Q: What is the target, and what is its site like?

A: It is a manganese transport transcriptional regulator from Euryarchaeota, or possibly one domain of it. The site is mostly helical, with some loop residues, and mixes hydrophobic and charged side chains.

Q: The target sequence is: MDQNIYKLGQPKLFTDKMPKQDVEEYLEAILDIVNEKGLAKTTDIAQALGVSPSSVTEVIQRLNKNDLIFYEPYKGATLTEKGLKIANKIKRKHRLLEIFLGDYLKINSANIHKEACRMEHCISDEVTDALCKMMGGPSKCPCGKNIPKCDSDADCDICLRR

The starting design, a 76-residue minibinder, is: QDLAEAIKYLLEALLIIRQGPLEPADEAYEIVYNNTEDLSEELRENFFEVLDQAAEAQGLAEVAERHRRRRRRRRR

Co-folded model of the target and the binder:
């Protein structure tokens, strides 16, 4: 009998057998598409994430089951309040990371977006808030996009002033 | 992949500094020293400048200055 080696660290599952990172990437993409077009079609999501439409359909059905999106077959998806909160947290992490990588670490501008994408799913809200405070509470990323506020941190003087 | 991992260690170090006891602040600097050896000297210095700013904001200027002197010695 082989040793049971499958106990190495598994990704934390956010939904039914879905890694947290996959959920966050889909919700972020859906938010972007909805902001641009009003509704996120499966083909738009597939193009944005570089995956097959069948893979998107599988994920979308699970996101709908978990109350993260409103999904109507043959029409598309929008975000629930719960899904929108998750998507905005990730956008905030992404945009704060871009400022940090570009202005503080002076990473080559060609790599800033890629590195922020790789890191945004790994940093905690606590680290994110500390980073924001250290940087003086920026309201816009280097690309000119708004940085979402902390939703409910009444102790964050910077977010209260925005 | 080495860059992304190095940045994660820097963020861990920043959290240690922000949480505030004086003695762990040296540990934050050691984490960065030990996990950035593959980075260019210029990029590595940017990492330490971030730590110095964070330490000074937490009232730990002595720690920042001590490690700043340590880095100046090593540049030879």
């Amino acid at each position: 009998m082989d040793q049971n080696i499958y106990k190495l660290g598994q990704p934390k599952l956010f939904t039914d057998k879905m890694p947290k990172q996959d959920v966050e990437e889909y919700l972020e993409a859906i938010l972007d598409i909805v902001n641009e077009k009003g509704l996120a079609k499966t083909t738009d999501i597939a193009q944005a994430l570089g995956v097959s439409p069948s893979s998107v359909t599988e994920v979308i059905q699970r996101l709908n089951k978990n109350d993260l999106i409103f999904y109507e077959p043959y029409k598309g998806a929008t975000l629930t309040e719960k899904g929108l909160k998750i998507a905005n947290k990730i956008k905030r992490k992404h945009r704060l990371l871009e400022i940090f990588l570009g202005d503080y670490l002076k990473i080559n501008s060609a790599n800033i977006h890629k590195e922020a994408c790789r890191m945004e799913h790994c940093i905690s809200d606590e680290v994110t808030d500390a980073l924001c405070k250290m940087m003086g509470g920026p309201s816009k990323c280097p690309c000119g996009k708004n940085i979402p506020k902390c939703d409910s941190d009444a102790d964050c003087d910077i977010c209260l002033r925005r | 992949q080495d860059l992304a991992e190095a940045i994660k260690y820097l963020l861990e170090a920043l959290l240690i500094i922000r949480q505030g006891p004086l003695e762990p602040a040296d540990e934050a600097y050691e984490i960065v020293y030990n996990n950035t050896e593959d980075l260019s000297e210029e990029l590595r210095e940017n990492f330490f400048e971030v730590l110095d700013q964070a330490a000074e904001a937490q009232g730990l200027a002595e720690v920042a200055e001590r490690h700043r002197r340590r880095r100046r010695r090593r540049r030879r």

How do they fit together?

A: The starting design cannot be placed on the target with confidence. All structures and binding changes here are computed, and none is confirmed by experiment. Each candidate is compared with the parent, the best design so far.

Q: Does the L11F variant still hold onto the target as well as before?

A: Yes, it is predicted to hold about as well, so the parent stays. With either leucine or phenylalanine at this position in the binder's first helix, the placement is too uncertain for contacts to explain anything.

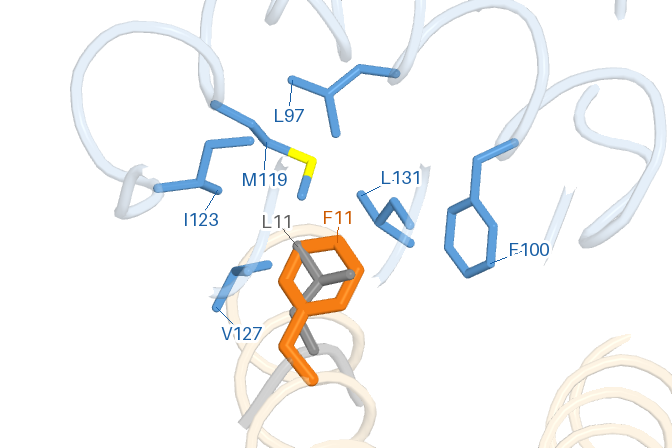
L11F near target Phe100, Met119 and Val127, with the old side chain gray, the new one orange and target residues blue. Here and below, any dashes link polar atoms that lie close in one sampled model; the description keeps to bonds found in a majority of the models.

Q: Could A4M with Q19R cost the binder some of its grip?

A: No, the predicted grip tightens, and this candidate becomes the parent. The binder now has a defined placement. On its first helix, Met4 rests against target Arg118 and Met119, while Arg19 forms a salt bridge with target Glu126. Added packing and charge pairing could both help, but the mutations arrive together, so neither gets sole credit.

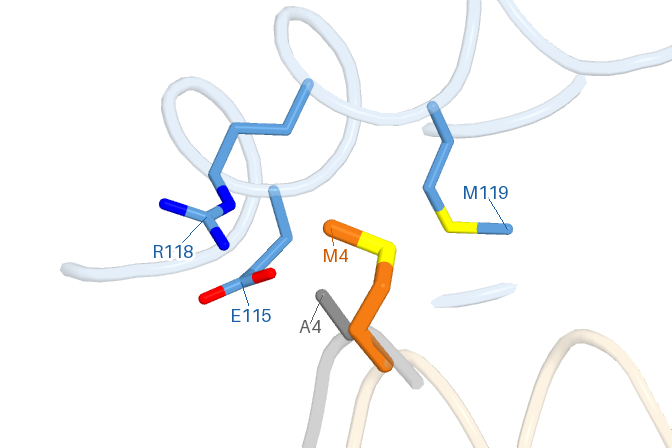
A4M beside target Glu115, Arg118 and Met119.

Q: Tell me plainly whether N46Q helps or harms binding.

A: It harms predicted binding. Asn46, on the binder's third helix, hydrogen bonds to the backbone of target Leu105, whereas with glutamine the placement becomes uncertain. Glutamine carries the same amide one carbon farther out, which may spoil the fit against that backbone.

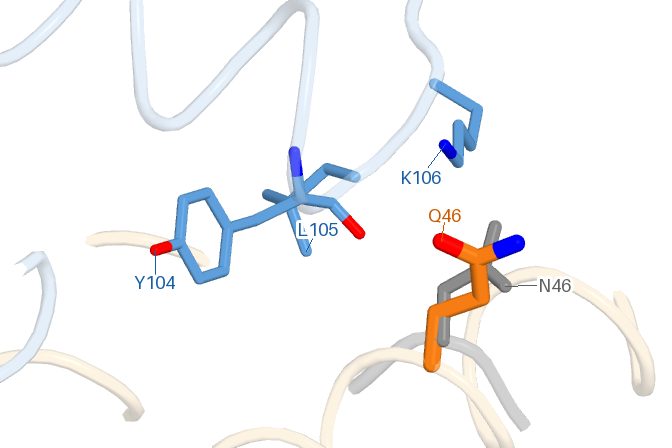
N46Q beside target Tyr104, Leu105 and Lys106.

Q: Would you expect L10K with R19E to loosen the hold?

A: Yes, the modelled hold loosens greatly, and no reliable placement remains. In the parent's first helix, Leu10 lies against target Phe100 and Leu105, and Arg19 pairs with target Glu126. The candidate would bring a charge to a hydrophobic patch and set an acid beside an acid, but it cannot separate those effects.

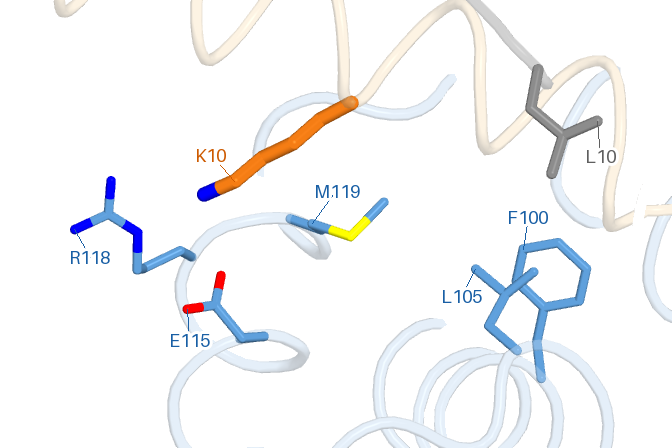
L10K, with the variant laid onto the parent's pose, near target Phe100 and Leu105.

Q: Can you tell me whether R19H improves or worsens binding?

A: Neither; it looks neutral in the prediction, so Arg19 stays. Its salt bridge to target Glu126 gives way to a hydrogen bond from histidine, and binder Leu43 gains contact with target Ile107. A full positive charge seems dispensable here.

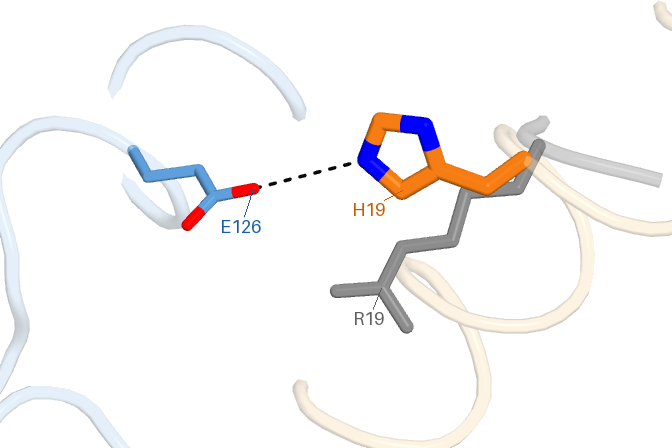
R19H beside target Glu126.

Q: Will the target be bound less tightly after N46L?

A: Yes, less tightly, by the prediction. Leucine's side chain cannot make the hydrogen bond from binder Asn46 to the backbone of target Leu105, and the placement becomes uncertain. Since glutamine also loses ground, the position probably needs both polarity and a short reach.

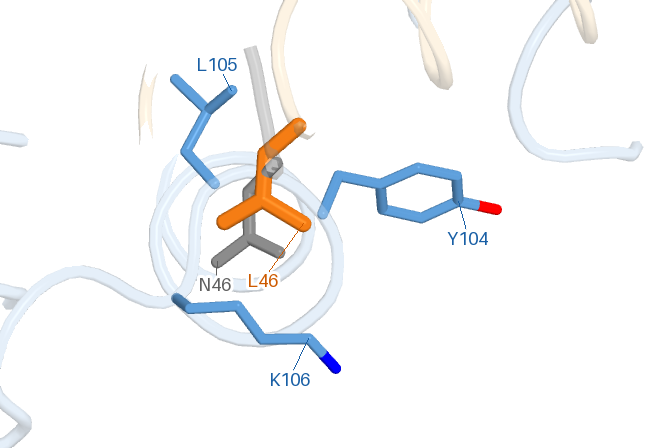
N46L near target Tyr104, Leu105 and Lys106.

Q: Does the candidate with L10K and L14Q hold on as well as the parent?

A: No, it is predicted to hold far less well, and it has no dependable placement. Both leucines, a turn apart on the binder's first helix, touch target Phe100, and Leu10 also meets target Leu105. Charged or polar replacements presumably suit this oily surface poorly, though each mutation's share is unknown.

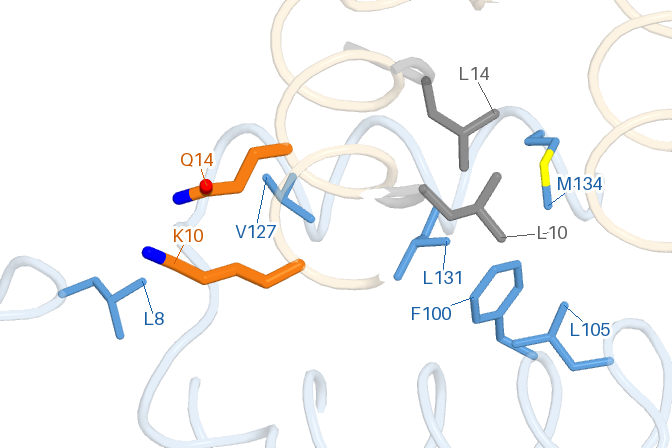
L10K and L14Q, overlaid on the parent's pose, near target Phe100, Leu105 and Leu131.

Q: Could Q53Y cost the binder some grip?

A: Yes, the computed grip loosens. Gln53, on the binder's third helix, only grazes target Tyr104 and Met134, yet tyrosine leaves the placement unresolved. A rigid ring may be hard to accommodate, but such light contacts do not settle the cause.

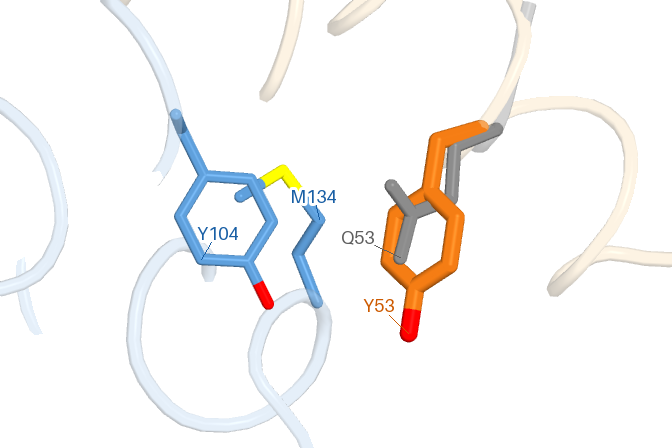
Q53Y beside target Tyr104 and Met134.

Q: With A4M and Q19R in the parent, does L11F help or harm?

A: It helps predicted binding greatly and is carried forward. Binder Leu11 touches target Phe100, Val127 and Leu131. Phenylalanine keeps these and also reaches target Leu8, Met119 and Ile123, suggesting that the ring fills a hydrophobic hollow more completely.

The surroundings shift too. Binder Met4 meets target Ile5, and binder Gln53 hydrogen bonds to target Tyr104 and the backbone of Met134. Binder Leu3, Ile7 and Leu10 lose touch with target Ile107, Met119 and Leu105, respectively. The same mutation is neutral in the starting design, so its benefit may depend on the binder already being seated.

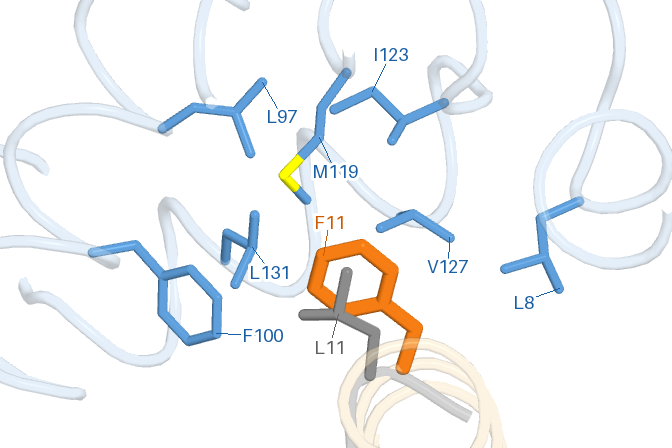
L11F among target Leu8, Phe100, Met119, Ile123, Val127 and Leu131.

Q: Would you expect L15A to loosen the hold?

A: Yes, the predicted hold loosens sharply. Leu15, on the binder's first helix, sits against target Glu126 and Val127, while alanine makes no lasting contact, probably because it is too short. Binder Ile7 regains target Met119, but binder Met4 loses target Ile5, and binder Arg18 leaves target Asp129 and Lys133.

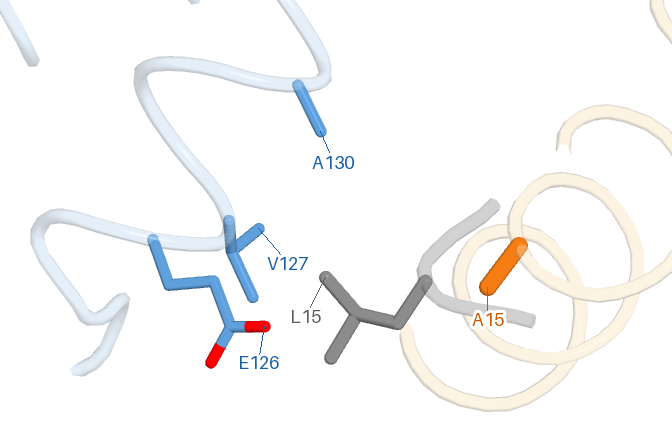
L15A near target Glu126, Val127 and Ala130.

Q: Does L10Y improve or worsen binding?

A: It worsens predicted binding by a large margin. Binder Leu10 rests on target Phe100, and with tyrosine the binder cannot be placed reliably. Unlike neighboring position 11, this spot may lack room for a ring, or may bury the hydroxyl without a partner.

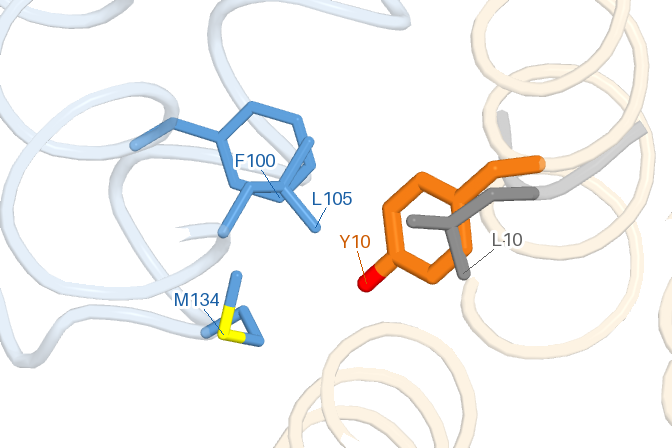
L10Y near target Phe100, Leu105 and Met134.

Q: Will the target be bound less tightly after R19Q?

A: Yes, binding is expected to weaken. Restoring the binder's original glutamine removes the salt bridge to target Glu126 and leaves no persistent contact there. Among other shifts, binder Gln53 loses its hydrogen bond to target Tyr104, while binder Ile7 and Leu43 pick up target Met119 and Leu105, respectively. Arginine is favored over glutamine in this parent, though the bridge may not be the reason.

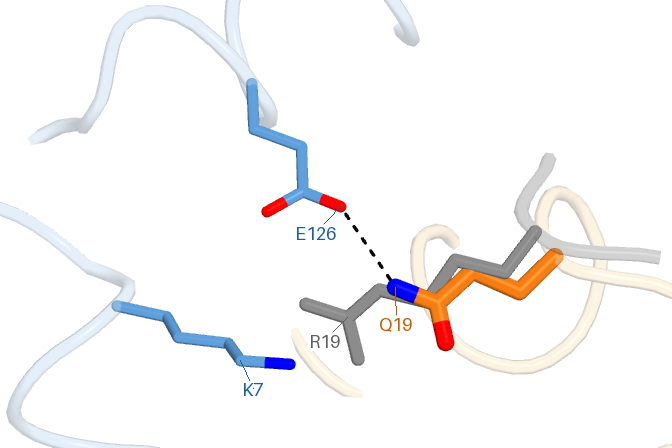
R19Q near target Lys7 and Glu126.

Q: Does the variant with L10W and V50K still hold on as well?

A: No, the modelled hold is far weaker, and the placement is uncertain. Binder Leu10 touches target Phe100, as does binder Val50 on the third helix, which also meets target Tyr104 and Met134. Tryptophan may crowd this patch and lysine may bury a charge in it; either or both could be responsible.

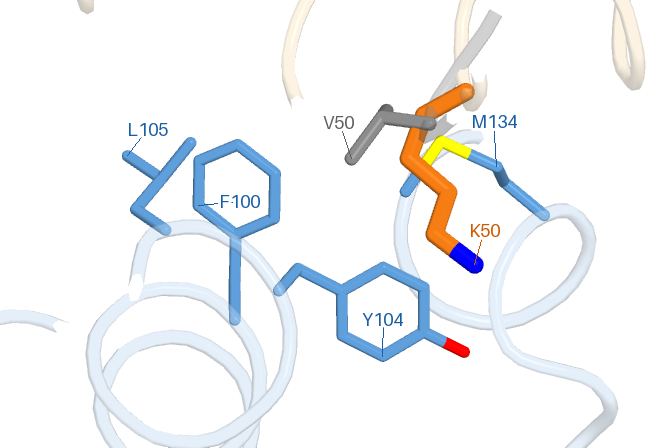
V50K near target Phe100, Tyr104, Leu105 and Met134.

Q: Could A57V cost the binder some of its grip?

A: No, the predicted grip tightens, and this candidate becomes the parent. On the binder's third helix, both alanine and valine lie against target Lys133, but valine may cover more of the lysine's hydrocarbon stem. Binder Leu43 also gains target Leu105 and binder Met4 loses target Ile5, so the effect may not be purely local.

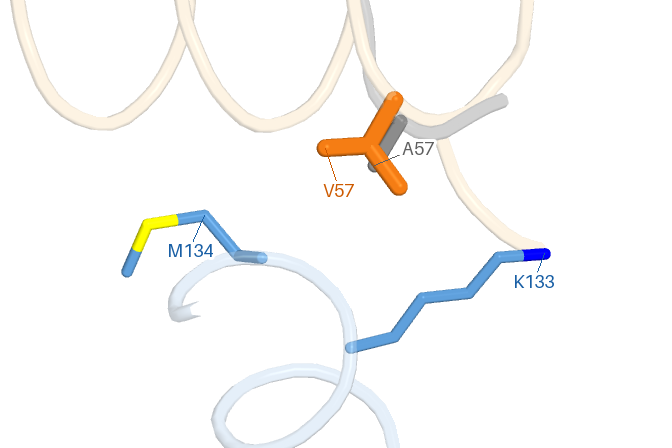
A57V beside target Lys133 and Met134.

Q: Tell me plainly whether E12N helps or harms.

A: Neither, really, in the prediction, so the parent stays. Glu12, on the binder's first helix, just brushes target Ile5, and asparagine settles against it more fully. Closer contact need not bring a benefit.

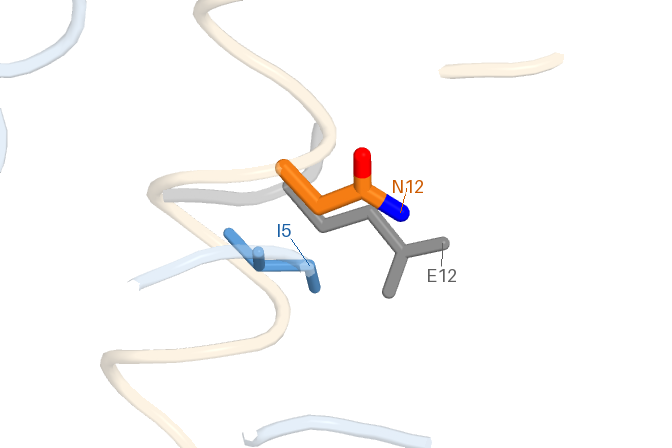
E12N beside target Ile5.

Q: Would you expect R19E alone to loosen the hold?

A: No, the computed hold is about unchanged, and Arg19 stays. In this parent it forms salt bridges with target Asp2 and Glu126, whereas glutamate puts a like charge near Glu126. Binder Arg18 also leaves target Asp129 and the positive Lys133, which might relieve some repulsion. The contacts do not explain why glutamate is tolerated when glutamine, in the previous parent, is not.

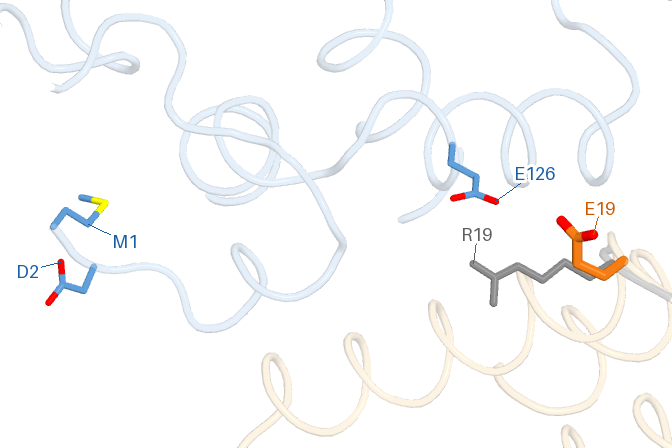
R19E near target Met1, Asp2 and Glu126.

Q: Can you tell me whether R18H with Q58Y improves or worsens binding?

A: Neither; the pair is predicted to be neutral and is not kept. On the binder's first helix, His18 retains arginine's contacts with target Asp129 and Ala130 without the like charge near Lys133. On the third, Tyr58 leans on target Lys133 where glutamine makes a hydrogen bond. Binder Val57 gains target Met134, but binder Gln53 loses its bond to target Tyr104. Gains and losses may cancel.

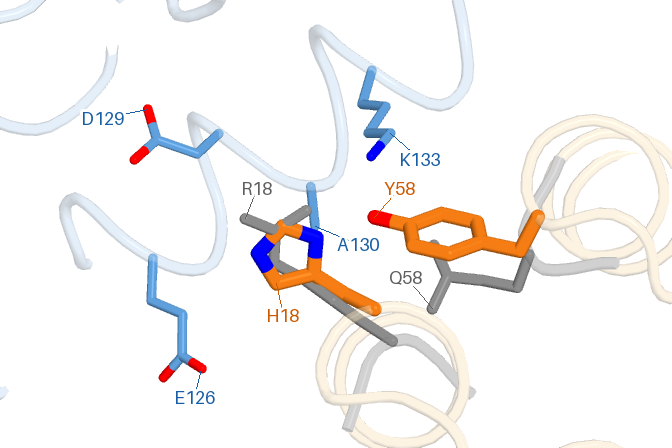
R18H and Q58Y near target Asp129, Ala130 and Lys133.

Q: Which design is best overall?

A: The one carrying A4M, L11F, Q19R and A57V. It is predicted to bind far better than the start, with a confidently modelled interface. Its sequence is: QDLMEAIKYLFEALLIIRRGPLEPADEAYEIVYNNTEDLSEELRENFFEVLDQAAEVQGLAEVAERHRRRRRRRRR

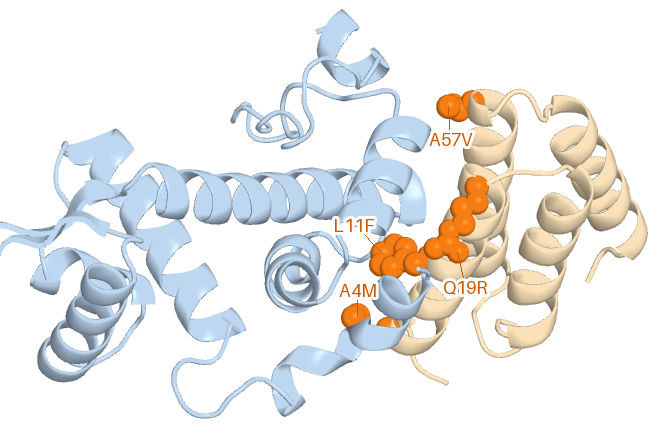
The whole final complex, with the target pale blue, the binder pale orange and side chains that differ from the start as orange spheres.

Q: What does this target want from a binder?

A: The predictions favor a closely fitted hydrophobic face built from the binder's first and third helices. On the first, they favor an aromatic Phe11 among target Phe100, Met119, Ile123, Val127 and Leu131, with Leu10 against target Phe100 and Leu15 reaching target Val127. On the third, they favor Val57 against target Lys133, the short amide of Asn46 bonding to the backbone of target Leu105, and Gln53 bonding to target Tyr104 and the Met134 backbone. Binder Met4 and Val50 add nonpolar contacts, though neither is tested alone.

At the edge, binder Arg19 pairs with target Asp2 and Glu126, but its charge appears optional. The predictions disfavor trimming binder position 15 to alanine, putting tyrosine at 10 or 53, and using glutamine at 19 or glutamine or leucine at 46. From paired mutations only, they also argue against charged or polar side chains facing target Phe100.